User: Which surface of the target does this minibinder cover? The target is a NIPSNAP family protein from Micromonospora, possibly just one domain of it.

Target sequence: MRTVQIRTYSVRKGRLDEWVQAWRTLVVPLRREFGFEVHGSWVDRERDAHVWVISYDGDQSFEEANAAYWASPQRKQLGLDPGEFLVGEEVRTVEQVL

Starting binder: GFERALRRILLRGFGPVVPEEEVRRFVRESVPMTPSEFKSAISAFTLEMLRAARAAGVPGASEIFARTFRQAREAFRQYRVELGDPGPNPVDV

Co-folded model of the target and the binder:
């Protein structure tokens, strides 16, 4: 079963470009190695927001796959502390209609 | 508090397949964790319990895992609020 999430992060003022570059360089490749698809990413500079869309379609649930990603040595060794950049998050599970 | 809540959540979910001593140790170790550390630790712990539940033939192991994982994350989030840090809680990236 395919699960699709829209994720919105509120980023600390002045840190948006730095955050996006770190996310693009470090997070995206590792997510893909763990079987996730990354469908797109956007910024809203007026609100210092970073939006992206991630999905998983495999034998495991999204939550199980996500837990495996977070439990991995590779994630622990990533050297990225989201708390340094992010002040909020919103996650919405959605159905794709197009 | 947090320790009692997290222990209850984990034992309710996985008591039949995990020694209570291991739950208590995990709960104690989680107290000083950062959000990222907790996210990694709880993910590893609950996955290990899910595997044990499946090996033991526990009905609905996946649903138990999903509920337990969500409840544990929420308990840690509330704990952070109590510490005066309502900001980026276990941010999933």
């Amino acid at each position: 079963m395919r699960t699709v999430q829209i994720r919105t992060y509120s980023v600390r003022k002045g840190r948006l470009d730095e955050w996006v570059q770190a996310w693009r360089t470090l997070v995206v490749p590792l997510r893909r190695e763990f079987g996730f698809e990354v469908h797109g990413s956007w910024v809203d500079r007026e609100r210092d927001a970073h939006v992206w869309v991630i999905s998983y379609d495999g034998d495991q649930s999204f939550e199980e796959a996500n837990a495996a990603y977070w439990a991995s040595p590779q994630r622990k060794q990533l050297g990225l502390d989201p708390g340094e950049f992010l002040v909020g998050e919103e996650v919405r599970t959605v159905e794709q209609v197009l | 508090g947090f320790e009692r809540a997290l222990r209850r959540i984990l034992l309710r979910g996985f008591g039949p397949v995990v020694p209570e001593e291991e739950v208590r140790r995990f709960v104690r170790e989680s107290v000083p964790m950062t959000p990222s550390e907790f996210k990694s630790a709880i993910s590893a712990f609950t996955l290990e319990m899910l595997r044990a539940a499946r090996a033991a033939g526990v009905p609905g192991a996946s649903e138990i895992f999903a509920r337990t994982f969500r409840q544990a994350r929420e308990a840690f989030r509330q704990y952070r609020v109590e510490l005066g840090d309502p900001g980026p809680n276990p941010v999933d990236v």

Expert: It covers a helical face running from target E63 to K76, and a neighboring pocket that includes target R7, Y9, W19 and R31. The binder's third and fourth helices lie against the face, while its C-terminal tail reaches into the pocket. Every structure here comes from a model, and every effect on binding is computed from those structures, not measured.

User: The starting binder is the current lead, and each candidate makes swaps in whichever binder leads at the time. What does L50I do?

Expert: Binder L50, on helix 3, rests against target E64. The candidate is a far poorer predicted binder and is dropped. The model cannot place it with confidence, so it has no contacts to interpret. Isoleucine branches closer to the backbone than leucine, which may fit this helical position badly.

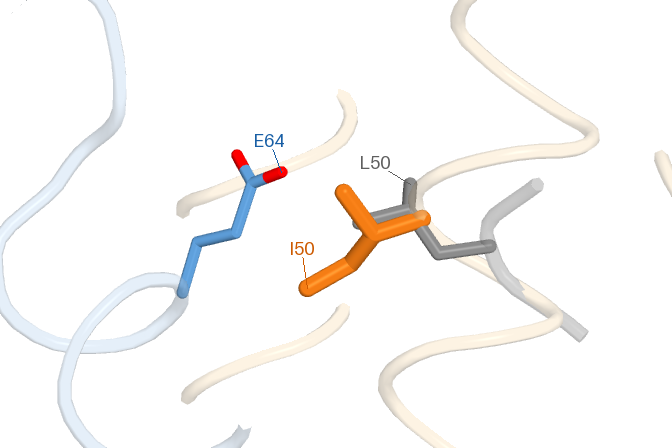
L50I beside target E64, with the old side chain gray, the new one orange and target residues blue. Only one of the repeated predictions is pictured each time, with dashes for its possible hydrogen bonds; only those that persist from model to model count as bonds in the text.

User: And L50N, at the same position?

Expert: It replaces the same leucine against target E64, and it ranks worse, so L50 stays. Asparagine forms a hydrogen bond to E64, but that apparently does not make up for the fit of leucine's larger, nonpolar side chain.

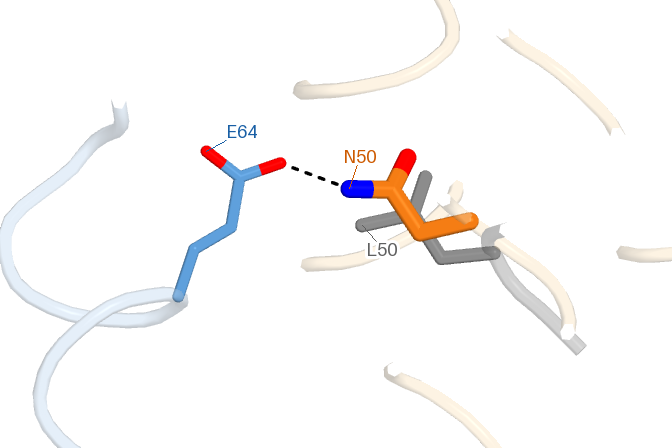
L50N beside target E64.

User: What about A66V?

Expert: Binder A66, on helix 4, has no consistent partner on the target. The candidate ranks about level with the current lead and is not kept. Valine reaches target E63, while binder P88 loses touch with target V87, so the gain and loss may cancel or both be minor.

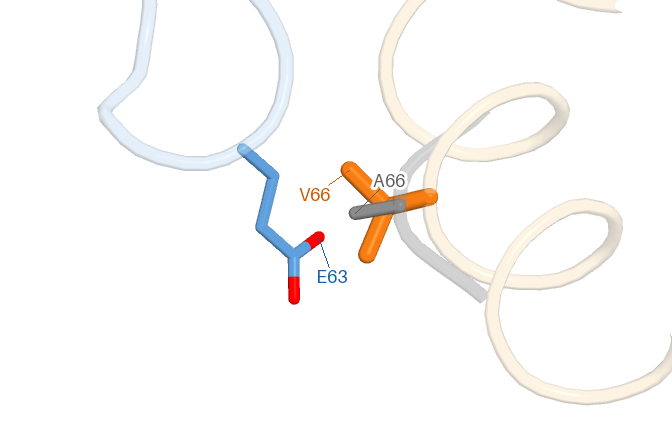
A66V near target E63.

User: How does R54F fare?

Expert: Binder R54, on helix 3, forms a salt bridge with target E64. By the model, this candidate is far less likely to bind, so arginine remains. No reliable placement emerges. A plausible cause is that phenylalanine puts an uncharged ring where the glutamate had a positive partner.

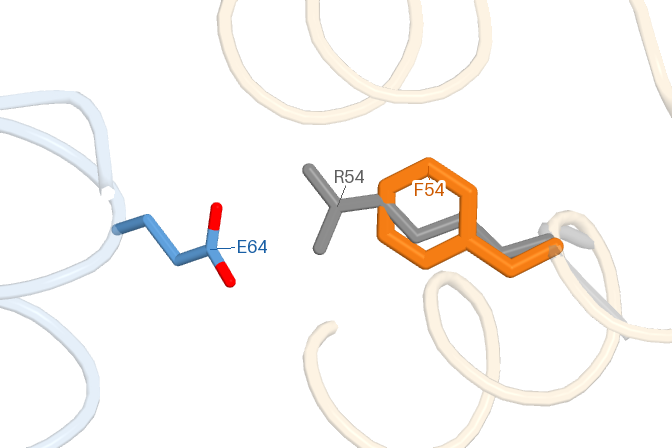
R54F near target E64, with the variant laid onto the earlier design's pose.

User: What happens with F65N?

Expert: Binder F65, on helix 4, lies across target E63, E64 and A67. The swap is computed to be strongly unfavorable and is discarded. The resulting complex is too uncertain to read, but a small polar amide probably cannot cover the alanine and the glutamates' carbon stems as a broad ring does.

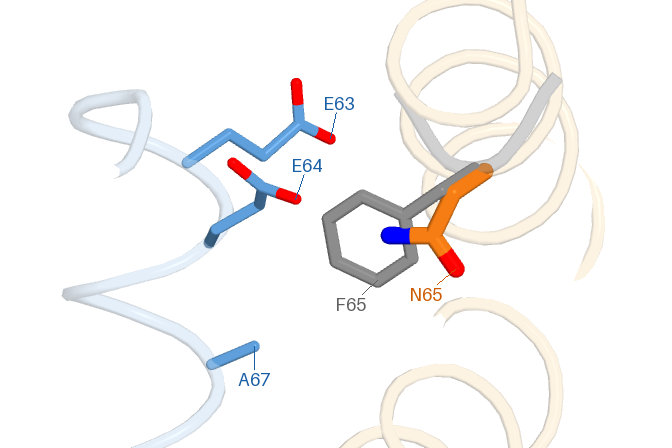
F65N with target E63, E64 and A67.

User: What about the pair S43G+A44M?

Expert: Both sit on helix 3, where binder S43 nestles against target A67, W70 and A71, and binder A44 just grazes A71. The candidate ranks far worse, leaving the current lead in place. The model finds no dependable arrangement for it. Glycine could loosen the helix and methionine could crowd a close approach, but their effects cannot be separated.

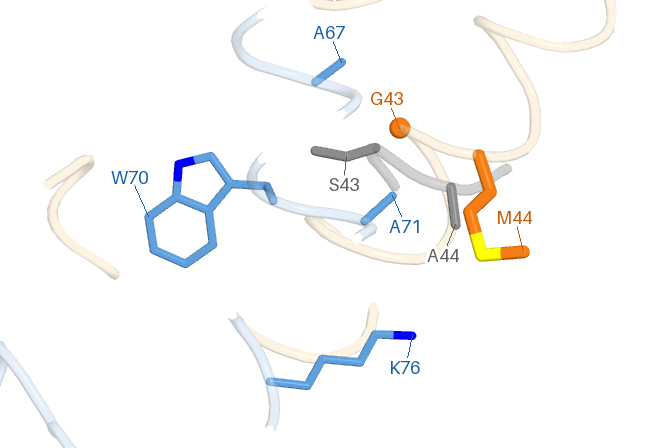
S43G+A44M with target A67, W70, A71 and K76.

User: What does G87N do in the tail?

Expert: Binder G87 makes no lasting contact with the target. This candidate is a better predicted binder and becomes the current lead. The asparagine hydrogen-bonds to target R12, although binder P88 no longer touches target V87. A polar side chain here probably gives the loop an attachment that glycine cannot offer, and it may also limit flexibility.

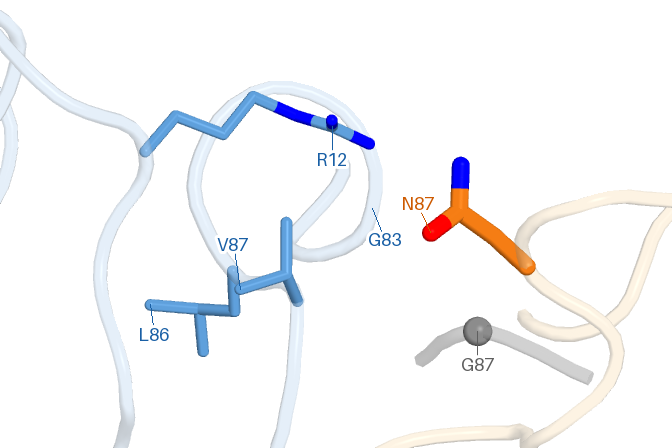
G87N with target R12, G83, L86 and V87.

User: From there, how does N87Q+V93R compare?

Expert: Binder N87 has that bond to target R12. Binder V93 tucks among target Y9, W19, V27 and P82, and its backbone hydrogen-bonds to target Y69. The pair is inferior by the score and is not adopted. Glutamine leans on target V87, while arginine leaves the pocket and only brushes target E89. Packing is also lost between binder A44 and target A71, and between binder D92 and target W70. A long, charged side chain likely suits the nonpolar pocket poorly, though this candidate does not isolate it.

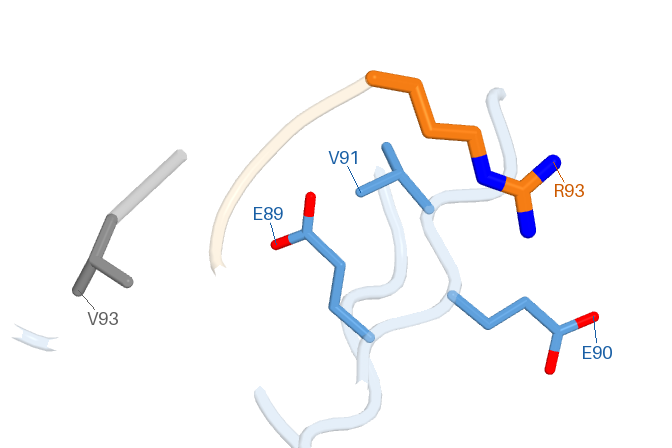
V93R near target E89, E90 and V91, with the old binder laid onto the new pose.

User: And K39V+V91N?

Expert: Binder K39, on helix 3, lies against target W70, and binder V91, in the tail, touches target Y9 and E89. The predicted binding is essentially unchanged, so neither swap is kept. Valine still meets W70, asparagine shifts to target L86, and binder S36 loses a hydrogen bond to target D81. Both swaps may be tolerated, or one may offset the other.

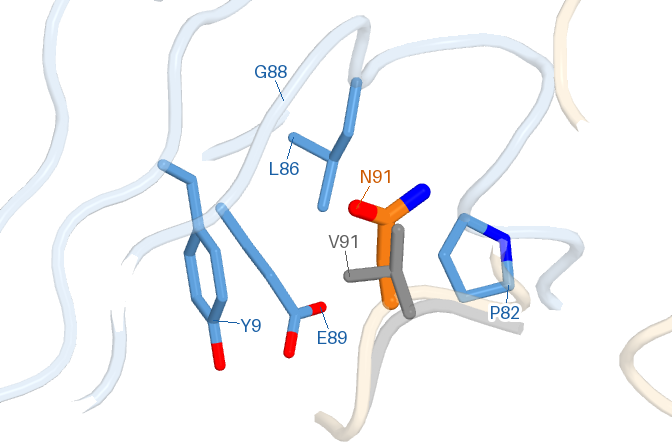
V91N with target Y9, P82, L86, G88 and E89.

User: What comes of D92Y?

Expert: Binder D92, in the tail, forms salt bridges with target R7 and R31, hydrogen-bonds to target N66 and W70, and presses against R7 and W70. Its backbone also bonds to target R7, Y9 and E89. The candidate ranks worse, so aspartate stays. Tyrosine retains the backbone bonds and touches W70, but gives up the salt bridges and side-chain hydrogen bonds. Binder S36, S43 and A44 also lose contacts. The paired arginines probably favor a negative charge here.

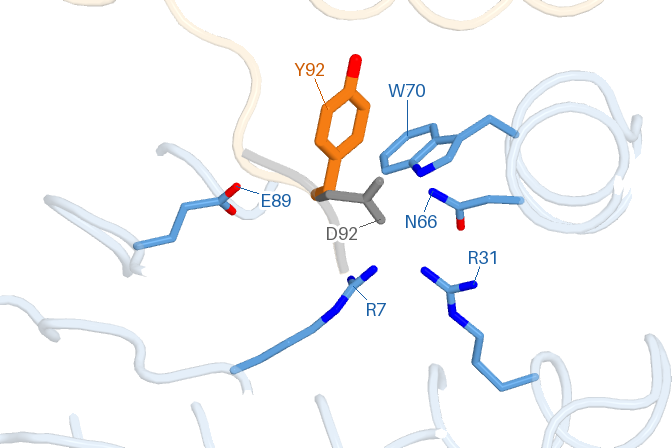
D92Y with target R7, R31, N66, W70 and E89.

User: What does A44G do?

Expert: In the current lead, binder A44 sits against target A71. The swap is computed to be about neutral and is not carried forward. Glycine only skims A71, binder S36 loses its bond to target D81, and binder S43 parts from target W70. These contacts, and the alanine's methyl group, seem to contribute little.

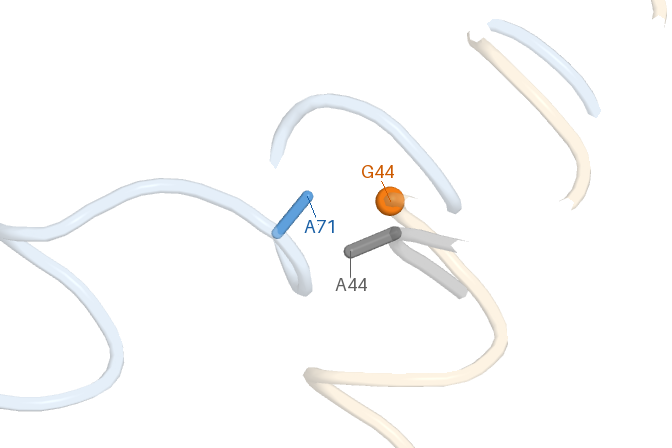
A44G beside target A71.

User: How about A44K+D92S?

Expert: Binder A44 touches target A71, while binder D92 holds its polar network, including target R7 and R31. The model makes this candidate less likely to bind, and the current lead stands. Lysine hardly reaches A71. Serine keeps the backbone bonds and hydrogen-bonds to target R7 and N66, but forms no salt bridge. Binder F69 newly meets target A67, and binder V91 meets target P82. The missing charge is a likely cause, although lysine may share the blame.

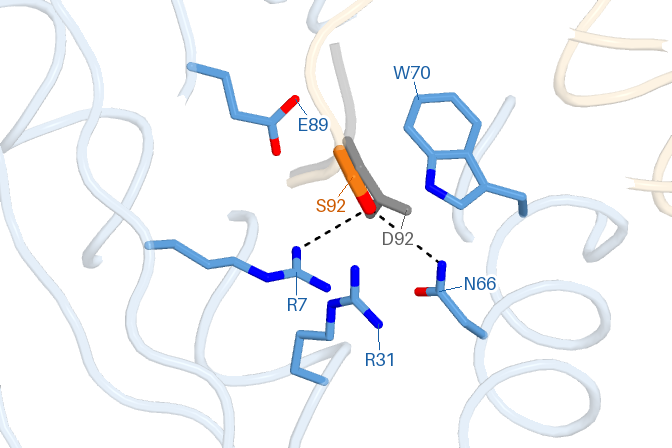
D92S with target R7, R31, N66, W70 and E89.

User: What is the result of K39F?

Expert: Binder K39 rests on target W70. The candidate is superior by the score and takes over as the current lead, carrying G87N with it. Phenylalanine touches the same tryptophan, while binder D92 stops packing against it but keeps its hydrogen bond there. Since the partner is unchanged, the gain may come from a large nonpolar side chain suiting the indole ring better than charged lysine does.

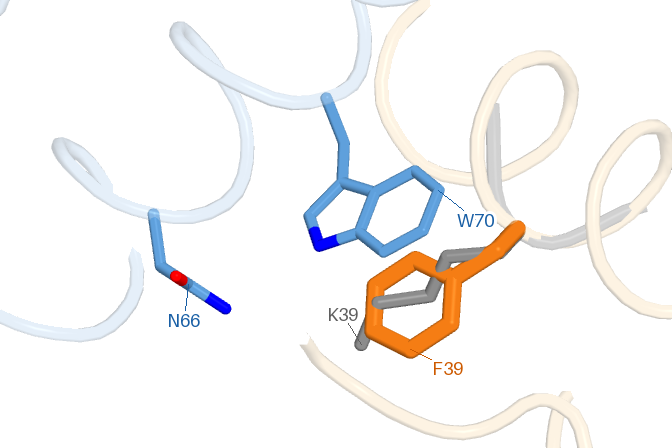
K39F with target N66 and W70.

User: On that background, what about D92I?

Expert: Binder D92 still pairs with target R7 and R31 and hydrogen-bonds to target N66 and W70. This is a poorer predicted binder and is set aside. Isoleucine preserves the backbone bonds and lies against W70, but its side chain makes no polar contacts. Binder F69 gains target E63, while binder S40, S43 and N87 lose contacts with target K76, W70 and R12, respectively. Nonpolar packing seems an inadequate replacement for charge pairing.

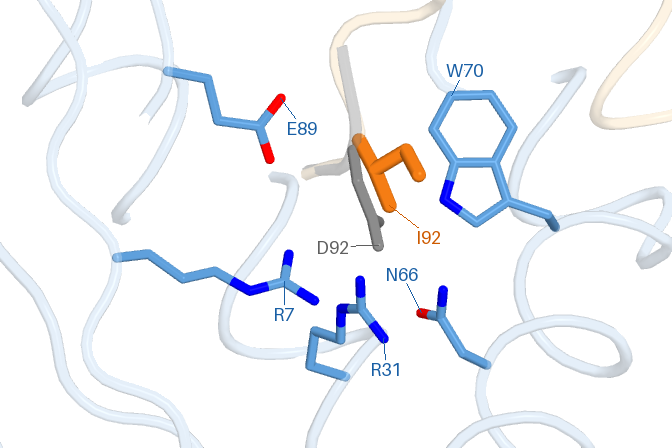
D92I with target R7, R31, N66, W70 and E89.

User: And R73Y+D92Y?

Expert: Binder R73, on helix 4, has a salt bridge to target E89, and binder D92 has its own to target R7 and R31. The combination is computed to be unfavorable, so both residues stay. Binder Y73 finds no stable partner, while binder Y92 keeps the backbone bonds and leans on E89. Binder S40, A44 and V93 lose contacts too. D92Y alone already ranks worse on an earlier background, so the cost of R73Y, if any, is unclear.

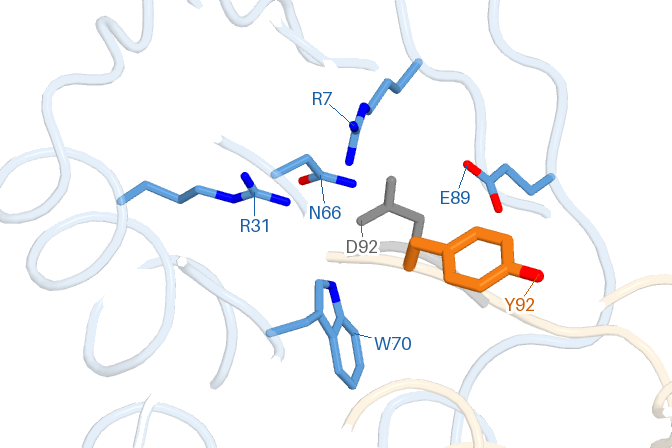
D92Y, from R73Y+D92Y, with target R7, R31, N66, W70 and E89.

User: How does F39M compare?

Expert: Binder F39 lies on target W70. The candidate is about as likely to bind, by the model, and phenylalanine is retained. Methionine also covers W70, and a backbone hydrogen bond from binder V93 moves from target R31 to R75. This suggests that a sizable nonpolar side chain is enough here, with or without a ring.

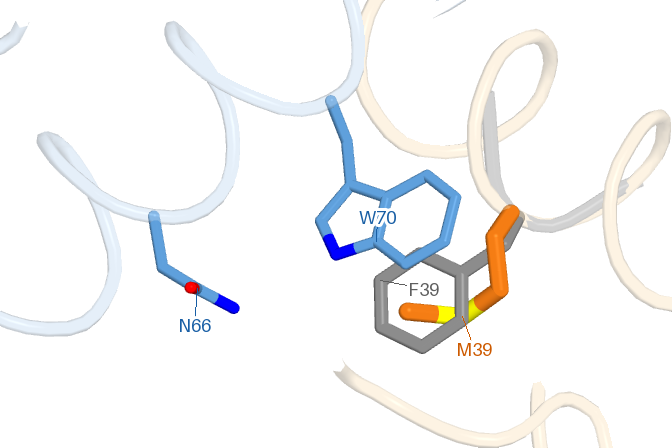
F39M with target N66 and W70.

User: What does N87Q do by itself?

Expert: Binder N87 hydrogen-bonds to target R12. The candidate is roughly equal by the score, so asparagine stays. Glutamine bonds to the backbone of target L86 instead. Binder R70 gains a salt bridge to target E63, and binder S40 leaves target K76. Either amide seems able to attach the loop, which points to V93R as the likelier problem in N87Q+V93R.

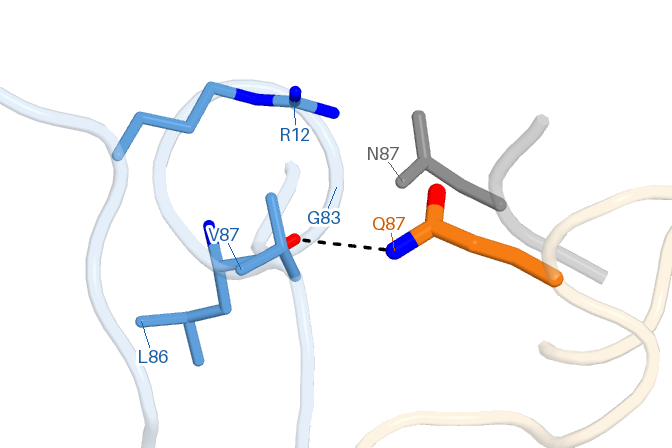
N87Q with target R12, G83, L86 and V87.

User: What about D92M?

Expert: Binder D92 engages target R7, R31, N66 and W70 through its side chain, and target R7, Y9 and E89 through its backbone. The candidate ranks worse and is not kept. Methionine rests on W70 and retains only the backbone bond to R7. Binder V93 gains a backbone bond to target R75, but binder S40, A44 and N87 lose contacts. As with the other replacements here, the absent carboxylate is the likely reason.

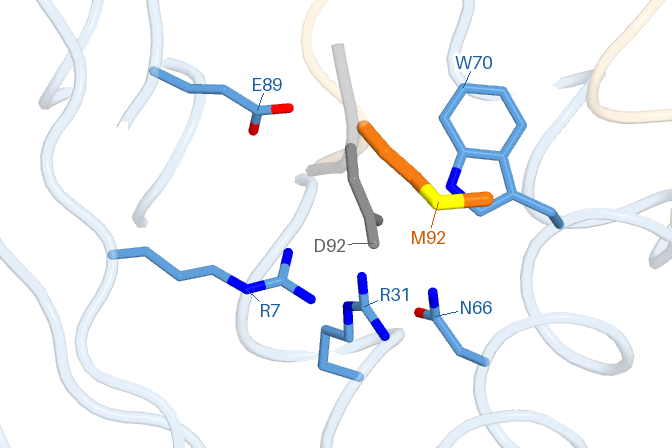
D92M with target R7, R31, N66, W70 and E89.

User: How does R51A+V91I fare?

Expert: Binder R51, on helix 3, has no regular target contact, and binder V91 touches target Y9 and E89. The pair is computed to be favorable and becomes the current lead. Alanine likewise has no steady partner, while isoleucine keeps Y9 and E89 and adds target L86 and G88. Fuller packing could explain the gain, but alanine may also help by stabilizing the helix, and neither swap is tested alone.

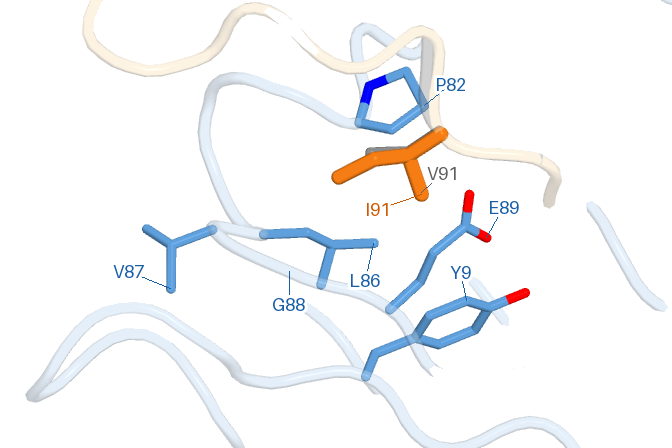
V91I with target Y9, P82, L86, V87, G88 and E89.

User: Which design is best overall?

Expert: The one carrying K39F+R51A+G87N+V91I. It ranks far better than the start, and its interface is predicted with confidence.

Final binder: GFERALRRILLRGFGPVVPEEEVRRFVRESVPMTPSEFFSAISAFTLEMLAAARAAGVPGASEIFARTFRQAREAFRQYRVELGDPNPNPIDV

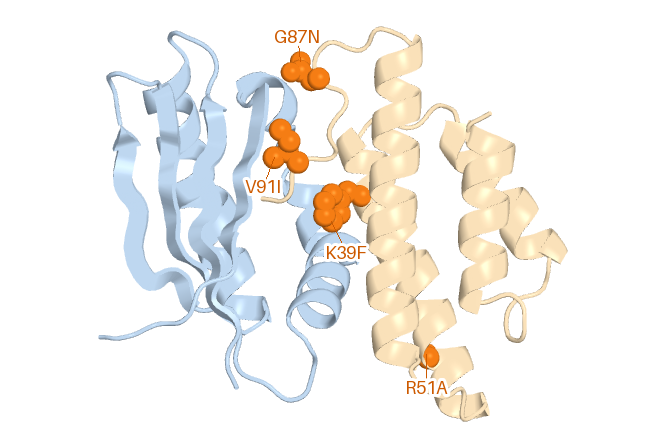
The whole final complex, with the target pale blue, the binder pale orange and side chains that differ from the start as orange spheres.

User: So what does this target want from a binder?

Expert: On the helical face, the predictions favor surrounding target E64 with binder L50, a positive R54 and the broad ring of F65. Target W70 is best matched by a large nonpolar side chain at binder position 39, either phenylalanine or methionine. Binder S40, S43 and L47 complete that face, with binder S62 hydrogen-bonding to target E64 and binder R73 pairing with target E89, though none of these is tested alone.

In the tail, the predictions favor aspartate at binder position 92, facing target R7 and R31, flanked by nonpolar residues: isoleucine at 91, which arrives together with R51A, and valine at 93, in the pocket around target Y9 and W19. Binder position 87 suits an amide that can hydrogen-bond to the target.

They disfavor isoleucine or asparagine at binder position 50, phenylalanine at 54, asparagine at 65, the combination S43G+A44M, every uncharged replacement tried at 92 and, probably, arginine at 93. An added contact does not by itself make a better predicted binder, so the shape and charge that a swap removes deserve as much attention as whatever it adds.